# Editing a minibinder against NsrR

The target is the HTH-type transcriptional repressor NsrR from Planctomycetia.

Target sequence: MITQTAEYALRAIVLLADKEEVISRLDIAEVTQVPSDYLTKVLQELVRAGIVNGQRGRGGGYSLVRSPEQLSVYDVVAVIAPLRRIETCPLGLSEHHKLCPLHKRLDEAAAQVEQALKQTTIAELIAKKQLQANCRFPNHL

Starting binder: SLKALLAYAKKKLSKKEYKDMLYLFGDYMMDVYDLEDDDDINEDKFKEKKNDLKDDYIDIMEEHPGNKNIKKIYKILIKMFKEKYEEVMS

Here is the predicted structure of the unmutated complex.
């Protein structure tokens, strides 16, 4: 399951990808309903990662730098909340050089989730959302 | 606090004046986040960000020349920004 902040980041990215233009902070907040505290973190982390470009001042805003066809859901989520693989025994026992059976199964499940996110592009989300009216943002731009 | 300053601004400014100041507040929030998260922050970087906020203020004042409330709000914002920098450096 992805974090709430990662969900907010995906909302922002989907909006930016859908509009293909510079969108003000105000418009992003209104359309996505991302709370102000989370929006600050989301936008700055995405800018630092080179996924989004930010412009200051009057008429400023944000735009997607990466192609939606080549930007995965994983690329966005990992910026906000990097997934950690289980590499050692959570009990800290030094004689455990391999994951125990439970931890191995959990790691395998995490790897499958990671792979599914890596295989899902932002472009894929935009197309399906446009075809399903009930999957639209509540506010228009 | 920023919430208190936003409430004061909304009360003291017309709708248009308040809306025209929103990007200054937005840029302030981004600059504070960067101050808090930058392990290499120094006085030169702080001054650069402060000048960027001043540029926003100048642009706003071109649309609202002589507005005493906007000037007061800006001065409070810069004092808050300086206090945040001092907190980060302590």
């Amino acid at each position: 399951m992805i974090t709430q902040t990662a969900e907010y980041a995906l909302r922002a990215i989907v909006l930016l990808a859908d509009k293909e233009e510079v969108i003000s902070r105000l418009d992003i907040a209104e359309v996505t309903q991302v709370p102000s505290d989370y929006l600050t973190k989301v936008l700055q982390e995405l800018v630092r990662a080179g996924i989004v470009n930010g412009q200051r001042g009057r008429g400023g805003g944000y735009s997607l730098v990466r192609s939606p066809e080549q930007l995965s859901v994983y690329d966005v989520v990992a910026v906000i909340a990097p997934l950690r693989r289980i590499e050692t025994c959570p009990l800290g026992l030094s004689e455990h050089h391999k994951l125990c059976p439970l931890h191995k199964r959990l790691d395998e499940a995490a790897a499958q989730v990671e792979q599914a996110l890596k295989q899902t592009t932002i472009a894929e989300l935009i197309a399906k959302k446009q075809l399903q009216a009930n999957c639209r943002f509540p506010n228009h731009l | 606090s920023l919430k208190a300053l936003l409430a004061y601004a909304k009360k003291k400014l017309s709708k248009k004046e308040y809306k025209d100041m929103l990007y200054l507040f937005g840029d302030y929030m981004m600059d504070v986040y960067d101050l808090e998260d930058d392990d290499d922050i120094n006085e030169d970087k702080f001054k650069e960000k402060k000048n960027d906020l001043k540029d926003d203020y100048i642009d706003i004042m071109e649309e609202h020349p002589g507005n005493k409330n906007i000037k007061k709000i800006y001065k409070i914002l810069i004092k808050m920004f300086k206090e945040k920098y001092e907190e980060v450096m302590s």

All structures and binding effects described here come from computation, and none has been measured at the bench.

## Helix 2 and the target's charged side chains

Mutant 1 makes the edits D27Q and D37W, both in the binder's helix 2, and ranks far lower than the starting design. Originally, D27 lies against target R56 and hydrogen-bonds to the backbone of target G57, while D37 forms a salt bridge with target R48. The mutant cannot be placed reliably on the target, so its contacts are unknown. Each edit removes a negative charge beside an arginine, a plausible cause of the drop. The starting design remains the incumbent, the best so far.

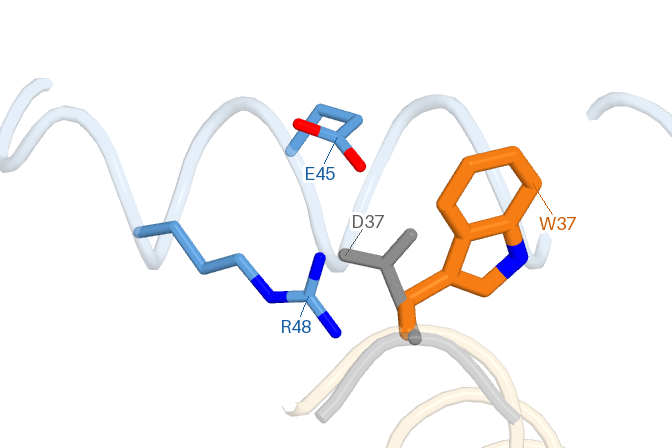
D37W near target E45 and R48, with the mutant laid onto the earlier design's pose, the old side chain gray, the new one orange and target residues blue. These views use one predicted model apiece and draw its polar contacts as dashes; only those that persist from model to model count as bonds in the text.

Mutant 2 combines K19R, D34E and D37E in helix 2 with D52G in helix 3. Predicted binding is sharply reduced, and the edits are dropped. In the incumbent, K19 has no regular partner, D34 hydrogen-bonds to target Q44 and shares target R48 with D37, and D52 rests on target R56. Again no trustworthy pose emerges. Glutamate keeps the charge but reaches farther than aspartate, and glycine tends to loosen a helix, so either kind of change could be responsible.

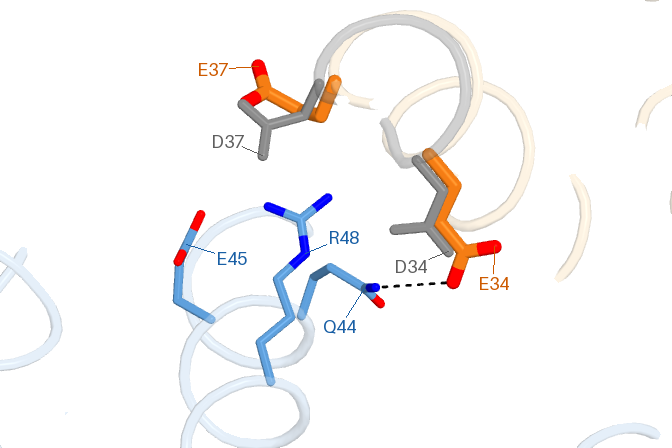
D34E and D37E with target Q44, E45 and R48.

With Y33F in helix 2 and E63K in helix 3, mutant 3 is much less likely to bind, by the model, and the incumbent stays. Binder Y33 lies along a target helix, touching T40, K41, Q44, E45 and R48 and hydrogen-bonding to E45. Binder E63 pairs with target R58. Phenylalanine lacks the hydroxyl for that hydrogen bond and lysine reverses the charge, but the mutant's position is too uncertain to show which matters.

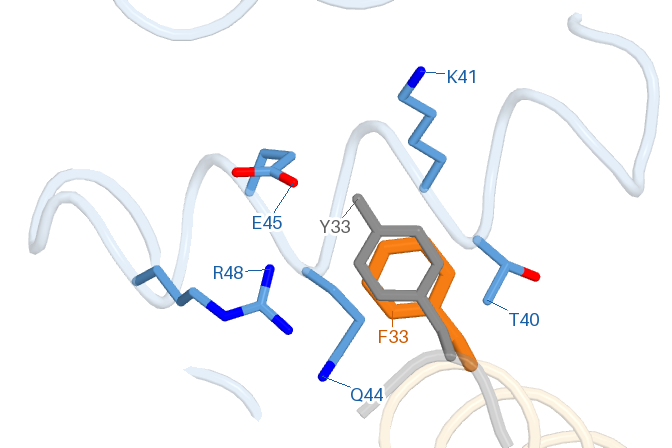
Y33F with target T40, K41, Q44, E45 and R48.

## Helix 3 and the target's R56–G60 loop

Mutant 4, carrying L22A and D52L, scores above the starting design and becomes the incumbent. In helix 2, L22 only grazes target L26, and the alanine makes no lasting contact here. In helix 3, leucine packs against target R56 as the aspartate did. Arginine has a hydrocarbon stem that can suit a nonpolar neighbour, and leucine is also the better helix former. Binder D37 moves away from the like-charged target E45 too, although M30 and Y33 each lose some packing. Neither edit can take the credit alone.

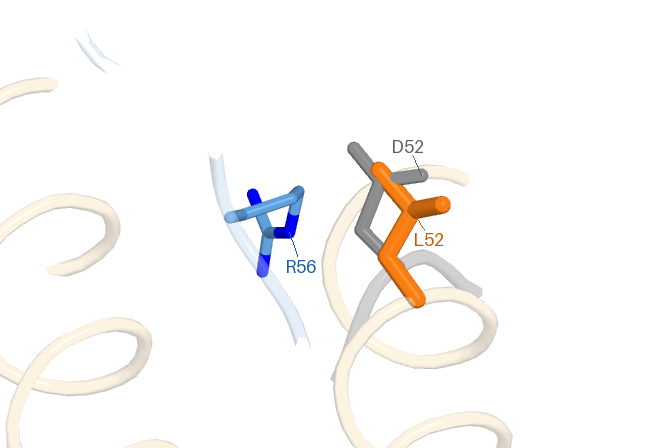
D52L beside target R56.

Mutant 5 introduces M30F in helix 2 and E63F in helix 3. It ranks lower and is set aside. Binder position 30 packs against target Q44 with either side chain, while F63 sits against target R58, which E63 only brushes in this incumbent. A rigid ring may fit less easily than flexible methionine, but the contacts give no clear reason for the loss.

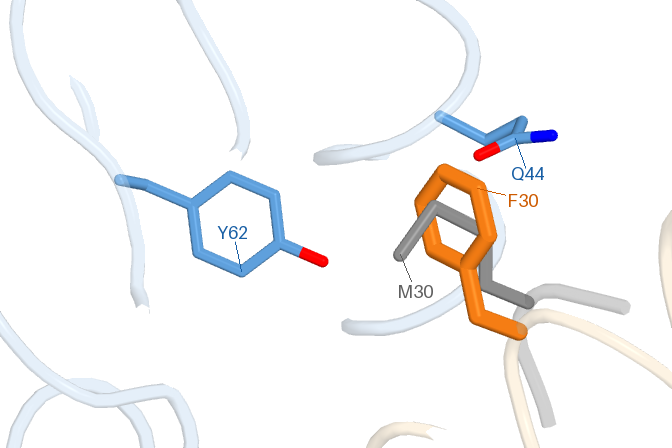
M30F with target Q44 and Y62.

For mutant 6, with Y23W in helix 2 and L52Y in helix 3, predicted binding is reduced, so the incumbent holds. The larger side chains keep the same partners: target G57 and R58 for position 23, and target R56 for position 52. Elsewhere, binder M30 reaches target Y62, but D27 loses a salt bridge that it makes to target R56 in the incumbent, and D37 is back near target E45. The added bulk may shift helix 2 enough to disturb its charge pairing.

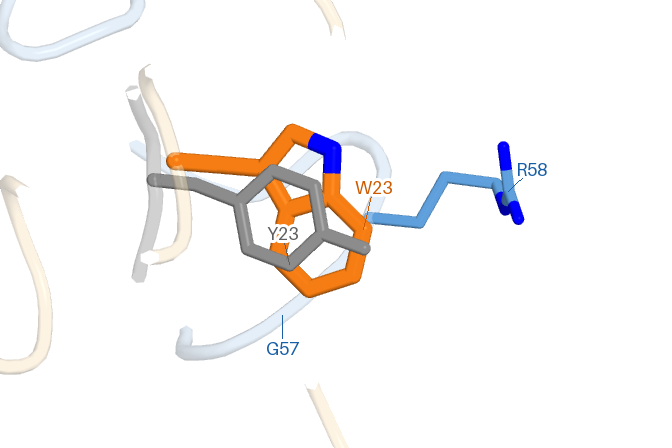
Y23W against target G57 and R58.

Mutant 7 pairs L52Y with E63R, both in helix 3. Predicted binding is essentially unchanged, and neither edit is kept. Y52 again rests on target R56. R63 packs against target R58 despite their like charges, and binder D59 loses a backbone hydrogen bond to that residue. Position 63 thus appears not to require an acid. The result also hints that Y23W was the costly edit in mutant 6, though E63R could be masking a cost of L52Y.

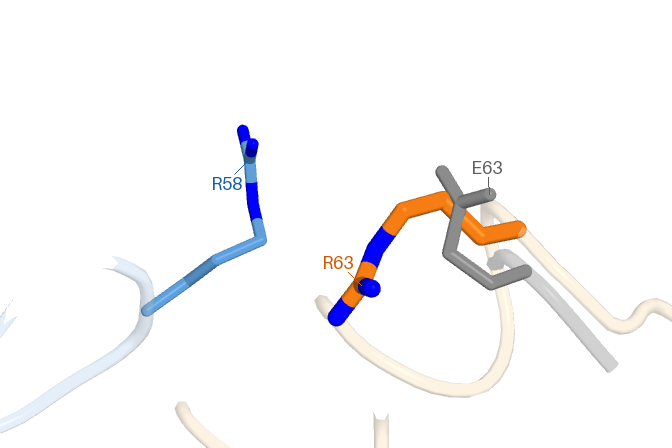
E63R next to target R58.

Mutant 8 has L35M in helix 2 and E63M in helix 3, and it ranks higher, taking over as the incumbent. Position 35 has no persistent contact with the target before or after. M63 packs against target R58, where the glutamate made only glancing contact, although the D59 backbone hydrogen bond is lost here as well. Methionine may settle well along the arginine's stem, but F63 and R63 also packed there in mutants that did not improve, and L35M may contribute indirectly.

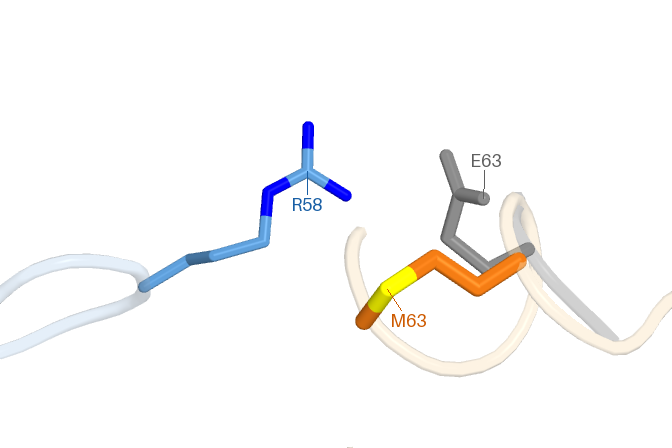
E63M next to target R58.

## The rim of the interface and the supporting helices

Mutant 9 brings together L6E, M29A, M63D and K75D, one in each helix from 1 to 4. It is more likely to bind, by the model, and all four edits pass into the new incumbent. Positions 6 and 75 make no regular target contact in either form. M29 skims target R25, S36 and T40, and the alanine still skims R25 and T40.

The clearest change is around target R58. D63 replaces methionine's packing with a salt bridge, and binder D20 now also packs and pairs with this arginine. Binder Y23 gains contact with target S24, while D27 gives up its salt bridge to target R56. Surrounding R58 with acids is a reasonable explanation for the gain, though the smaller residue at 29 or the more negative overall charge could also help.

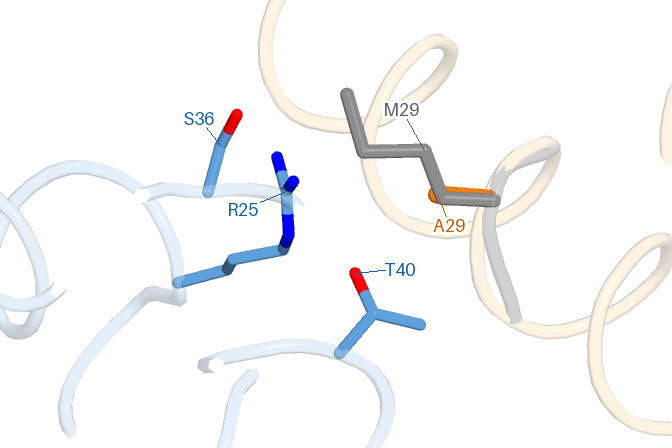
M29A with target R25, S36 and T40.

Mutant 10 alters helix 3 with F46Y and E48K and scores below the incumbent, which is retained. Neither position engages the target before or after, yet the interface shifts. Binder D20 lets go of target R58 and Y23 leaves target S24, while E6 and D27 gain salt bridges to target R25 and R56. The contacts do not reveal how these remote edits act, but the new salt bridges apparently fail to make up for the losses.

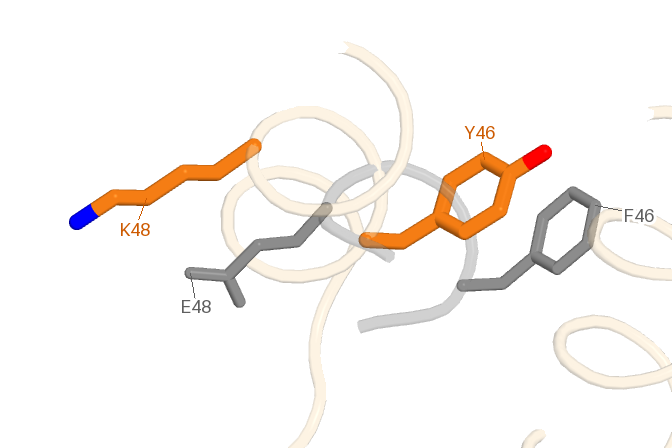
F46Y and E48K, with no target residue close enough to be drawn.

Mutant 11 carries Y23E, Y28F and Y33F in helix 2, plus D56E in helix 3. It ranks far lower and is discarded. Binder Y23 spreads over target S24 and the loop from G57 to G60, whereas E23 touches only S24. F33 keeps target Q44 and R48 but loses T40, K41 and the hydrogen bond to E45, and neighbouring D34 loses its bonds to Q44 and R48. Position 28 stays out of contact. Binder E56 gains a salt bridge to target R56 and packs on G57, both of which the aspartate scarcely reached. That seems small compensation for losing so much tyrosine contact.

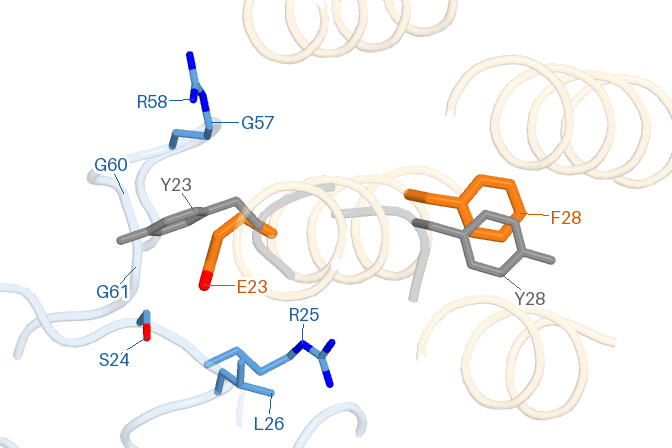
Y23E and Y28F with target S24, R25, L26, G57, R58, G60 and G61.

Mutant 12 reverses two charges, with E36K in helix 2 and K72E in helix 4. Predicted binding is reduced, leaving the incumbent in place. Neither site holds a target contact with either charge. As in mutant 10, binder E6 and D27 gain salt bridges while D20 leaves target R58 and Y23 leaves target S24. The link between the edits and this shift is unclear.

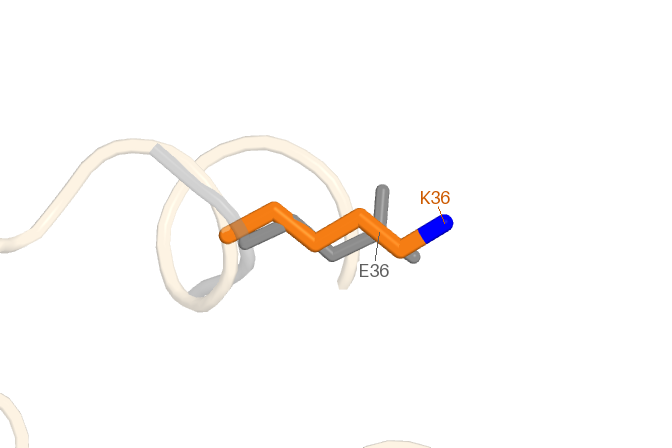
E36K, with the old binder laid onto the new pose and no target residue close enough to be drawn.

## The contact face of helix 2

With D27E and D37S, mutant 13 scores far below the incumbent and is not kept. E27 forms a salt bridge with target R56 but lacks the aspartate's hydrogen bond to the G57 backbone. S37 avoids the like charge of target E45, but offers R48 a hydrogen bond in place of packing and a salt bridge. Binder Y23 also slips off target G59 and G60, and Y33 off R48. This suggests that length matters at 27, charge matters at 37, or both.

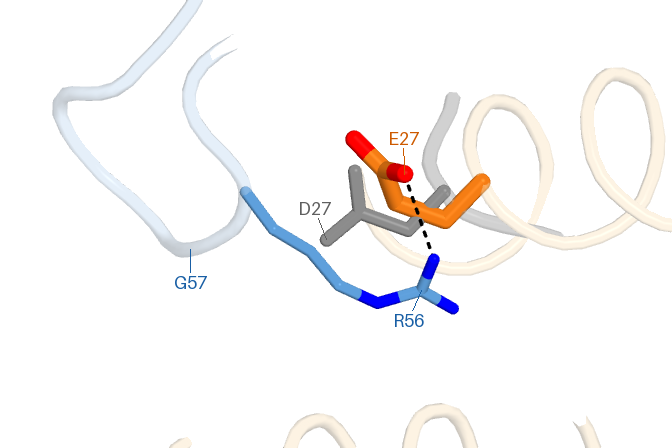
D27E with target R56 and G57.

Mutant 14 combines K3R in helix 1 with D20K, M30F and D37P in helix 2. By the model it is far less likely to bind, and the incumbent stands. Beforehand, K3 just reaches target S36, M30 rests on target Q44, and D20 and D37 pair with target R58 and R48. The mutant has no dependable pose. Lysine at 20 would repel R58, and proline at 37 removes a charge and can break a helix, so there are several possible causes.

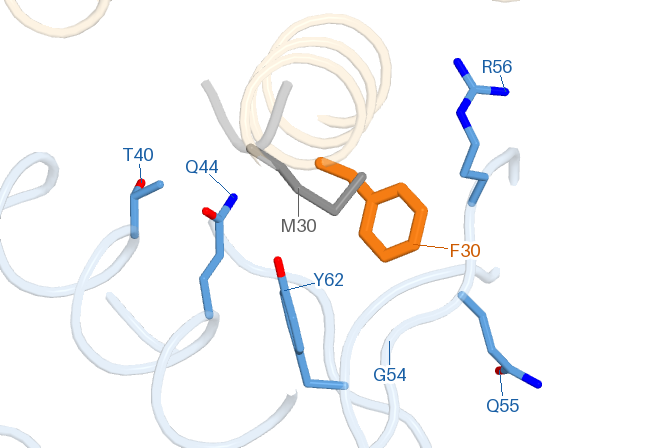
M30F with target T40, Q44, G54, Q55, R56 and Y62.

Mutant 15 makes the edits S1G and D37N. It ranks lower, so both are dropped. Position 1, at the binder's tip, has no regular contact either way. Asparagine is nearly the shape of aspartate but neutral, and N37 hardly reaches target R48, losing the salt bridge. Since S1G is remote, this is the best evidence that the charge at 37 is worth its closeness to target E45. The shift seen in mutants 10 and 12 also recurs and may share the blame.

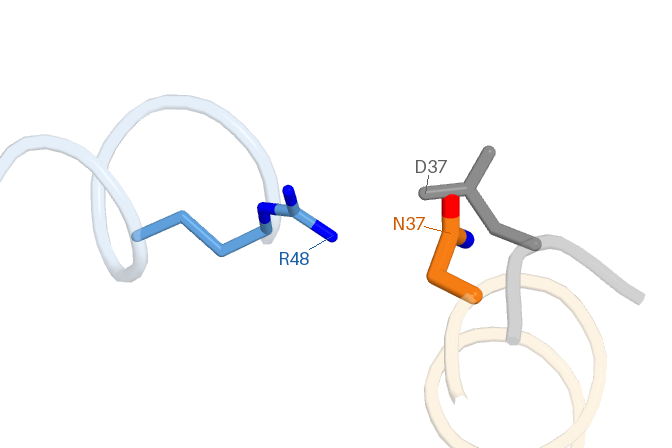
D37N beside target R48.

For mutant 16, with A22V and Y23L, predicted binding is greatly reduced, and the incumbent is kept. Valine packs against target L26, as the alanine does in this incumbent. L23 retains only target R58, giving up S24, G57, G59 and G60, and binder D20 and D59 lose their salt bridges to R58. Glycines leave backbone exposed for a flat ring to lie on, and branched leucine probably cannot cover it in the same way. Valine's weaker helix preference may add to the cost.

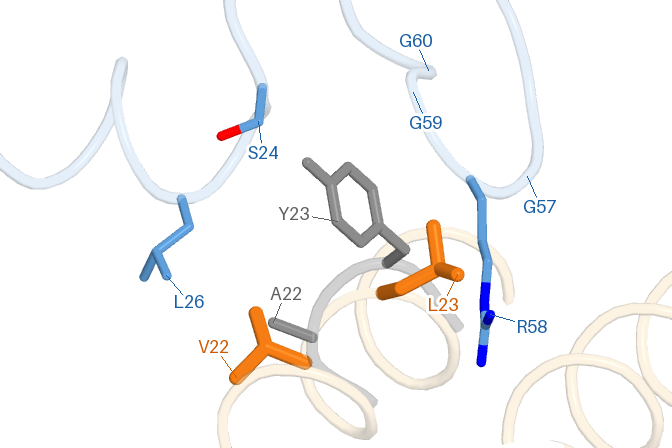
Y23L and A22V with target S24, L26, G57, R58, G59 and G60.

## The whole interface

The best design is mutant 9, which ranks far higher than the start and has a confidently predicted interface. Its accumulated edits are L6E, L22A, M29A, L35M, D52L, E63D and K75D.

Final binder: SLKALEAYAKKKLSKKEYKDMAYLFGDYAMDVYDMEDDDDINEDKFKEKKNLLKDDYIDIMEDHPGNKNIKKIYDILIKMFKEKYEEVMS

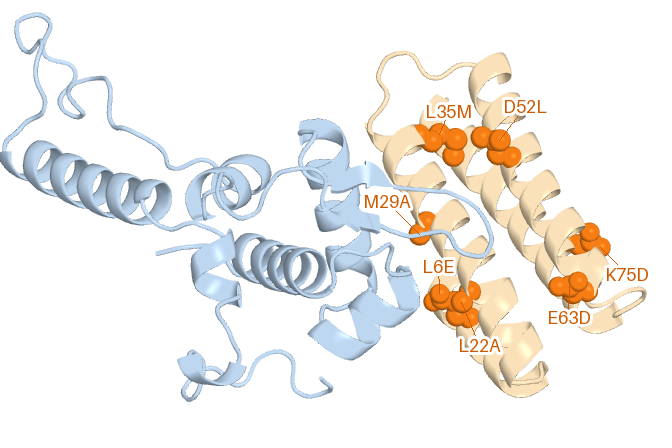
The final complex, with the target pale blue, the binder pale orange and the side chains that differ from the start as orange spheres.

The predictions favor a binder that meets the target's arginines with short acids and nearby nonpolar packing. Binder D20, D59 and D63 surround target R58, with I60 packed against it, although position 63 also accepts methionine. At target R56, binder D31 supplies the salt bridge, L52 packs alongside, and D27 does so while hydrogen-bonding to the G57 backbone. Binder D34 and D37 pair with target R48, and D34 also bonds to Q44.

The predictions also favor tyrosine at binder position 23, over the target's glycine-rich loop, and at 33, along the target helix with a hydrogen bond to E45. Flexible M30 rests on target Q44, and small alanines suffice at 22 and 29.

By the model, the changes to avoid are replacing either tyrosine, putting a ring at 30, lengthening or neutralizing the aspartates at 27 and 37, lengthening D34, and placing a positive charge at 20. Every mutant carried several edits, so these preferences are inferences from combinations. An extra salt bridge did not ensure a higher rank, and even edits away from the target could shift the predicted interface.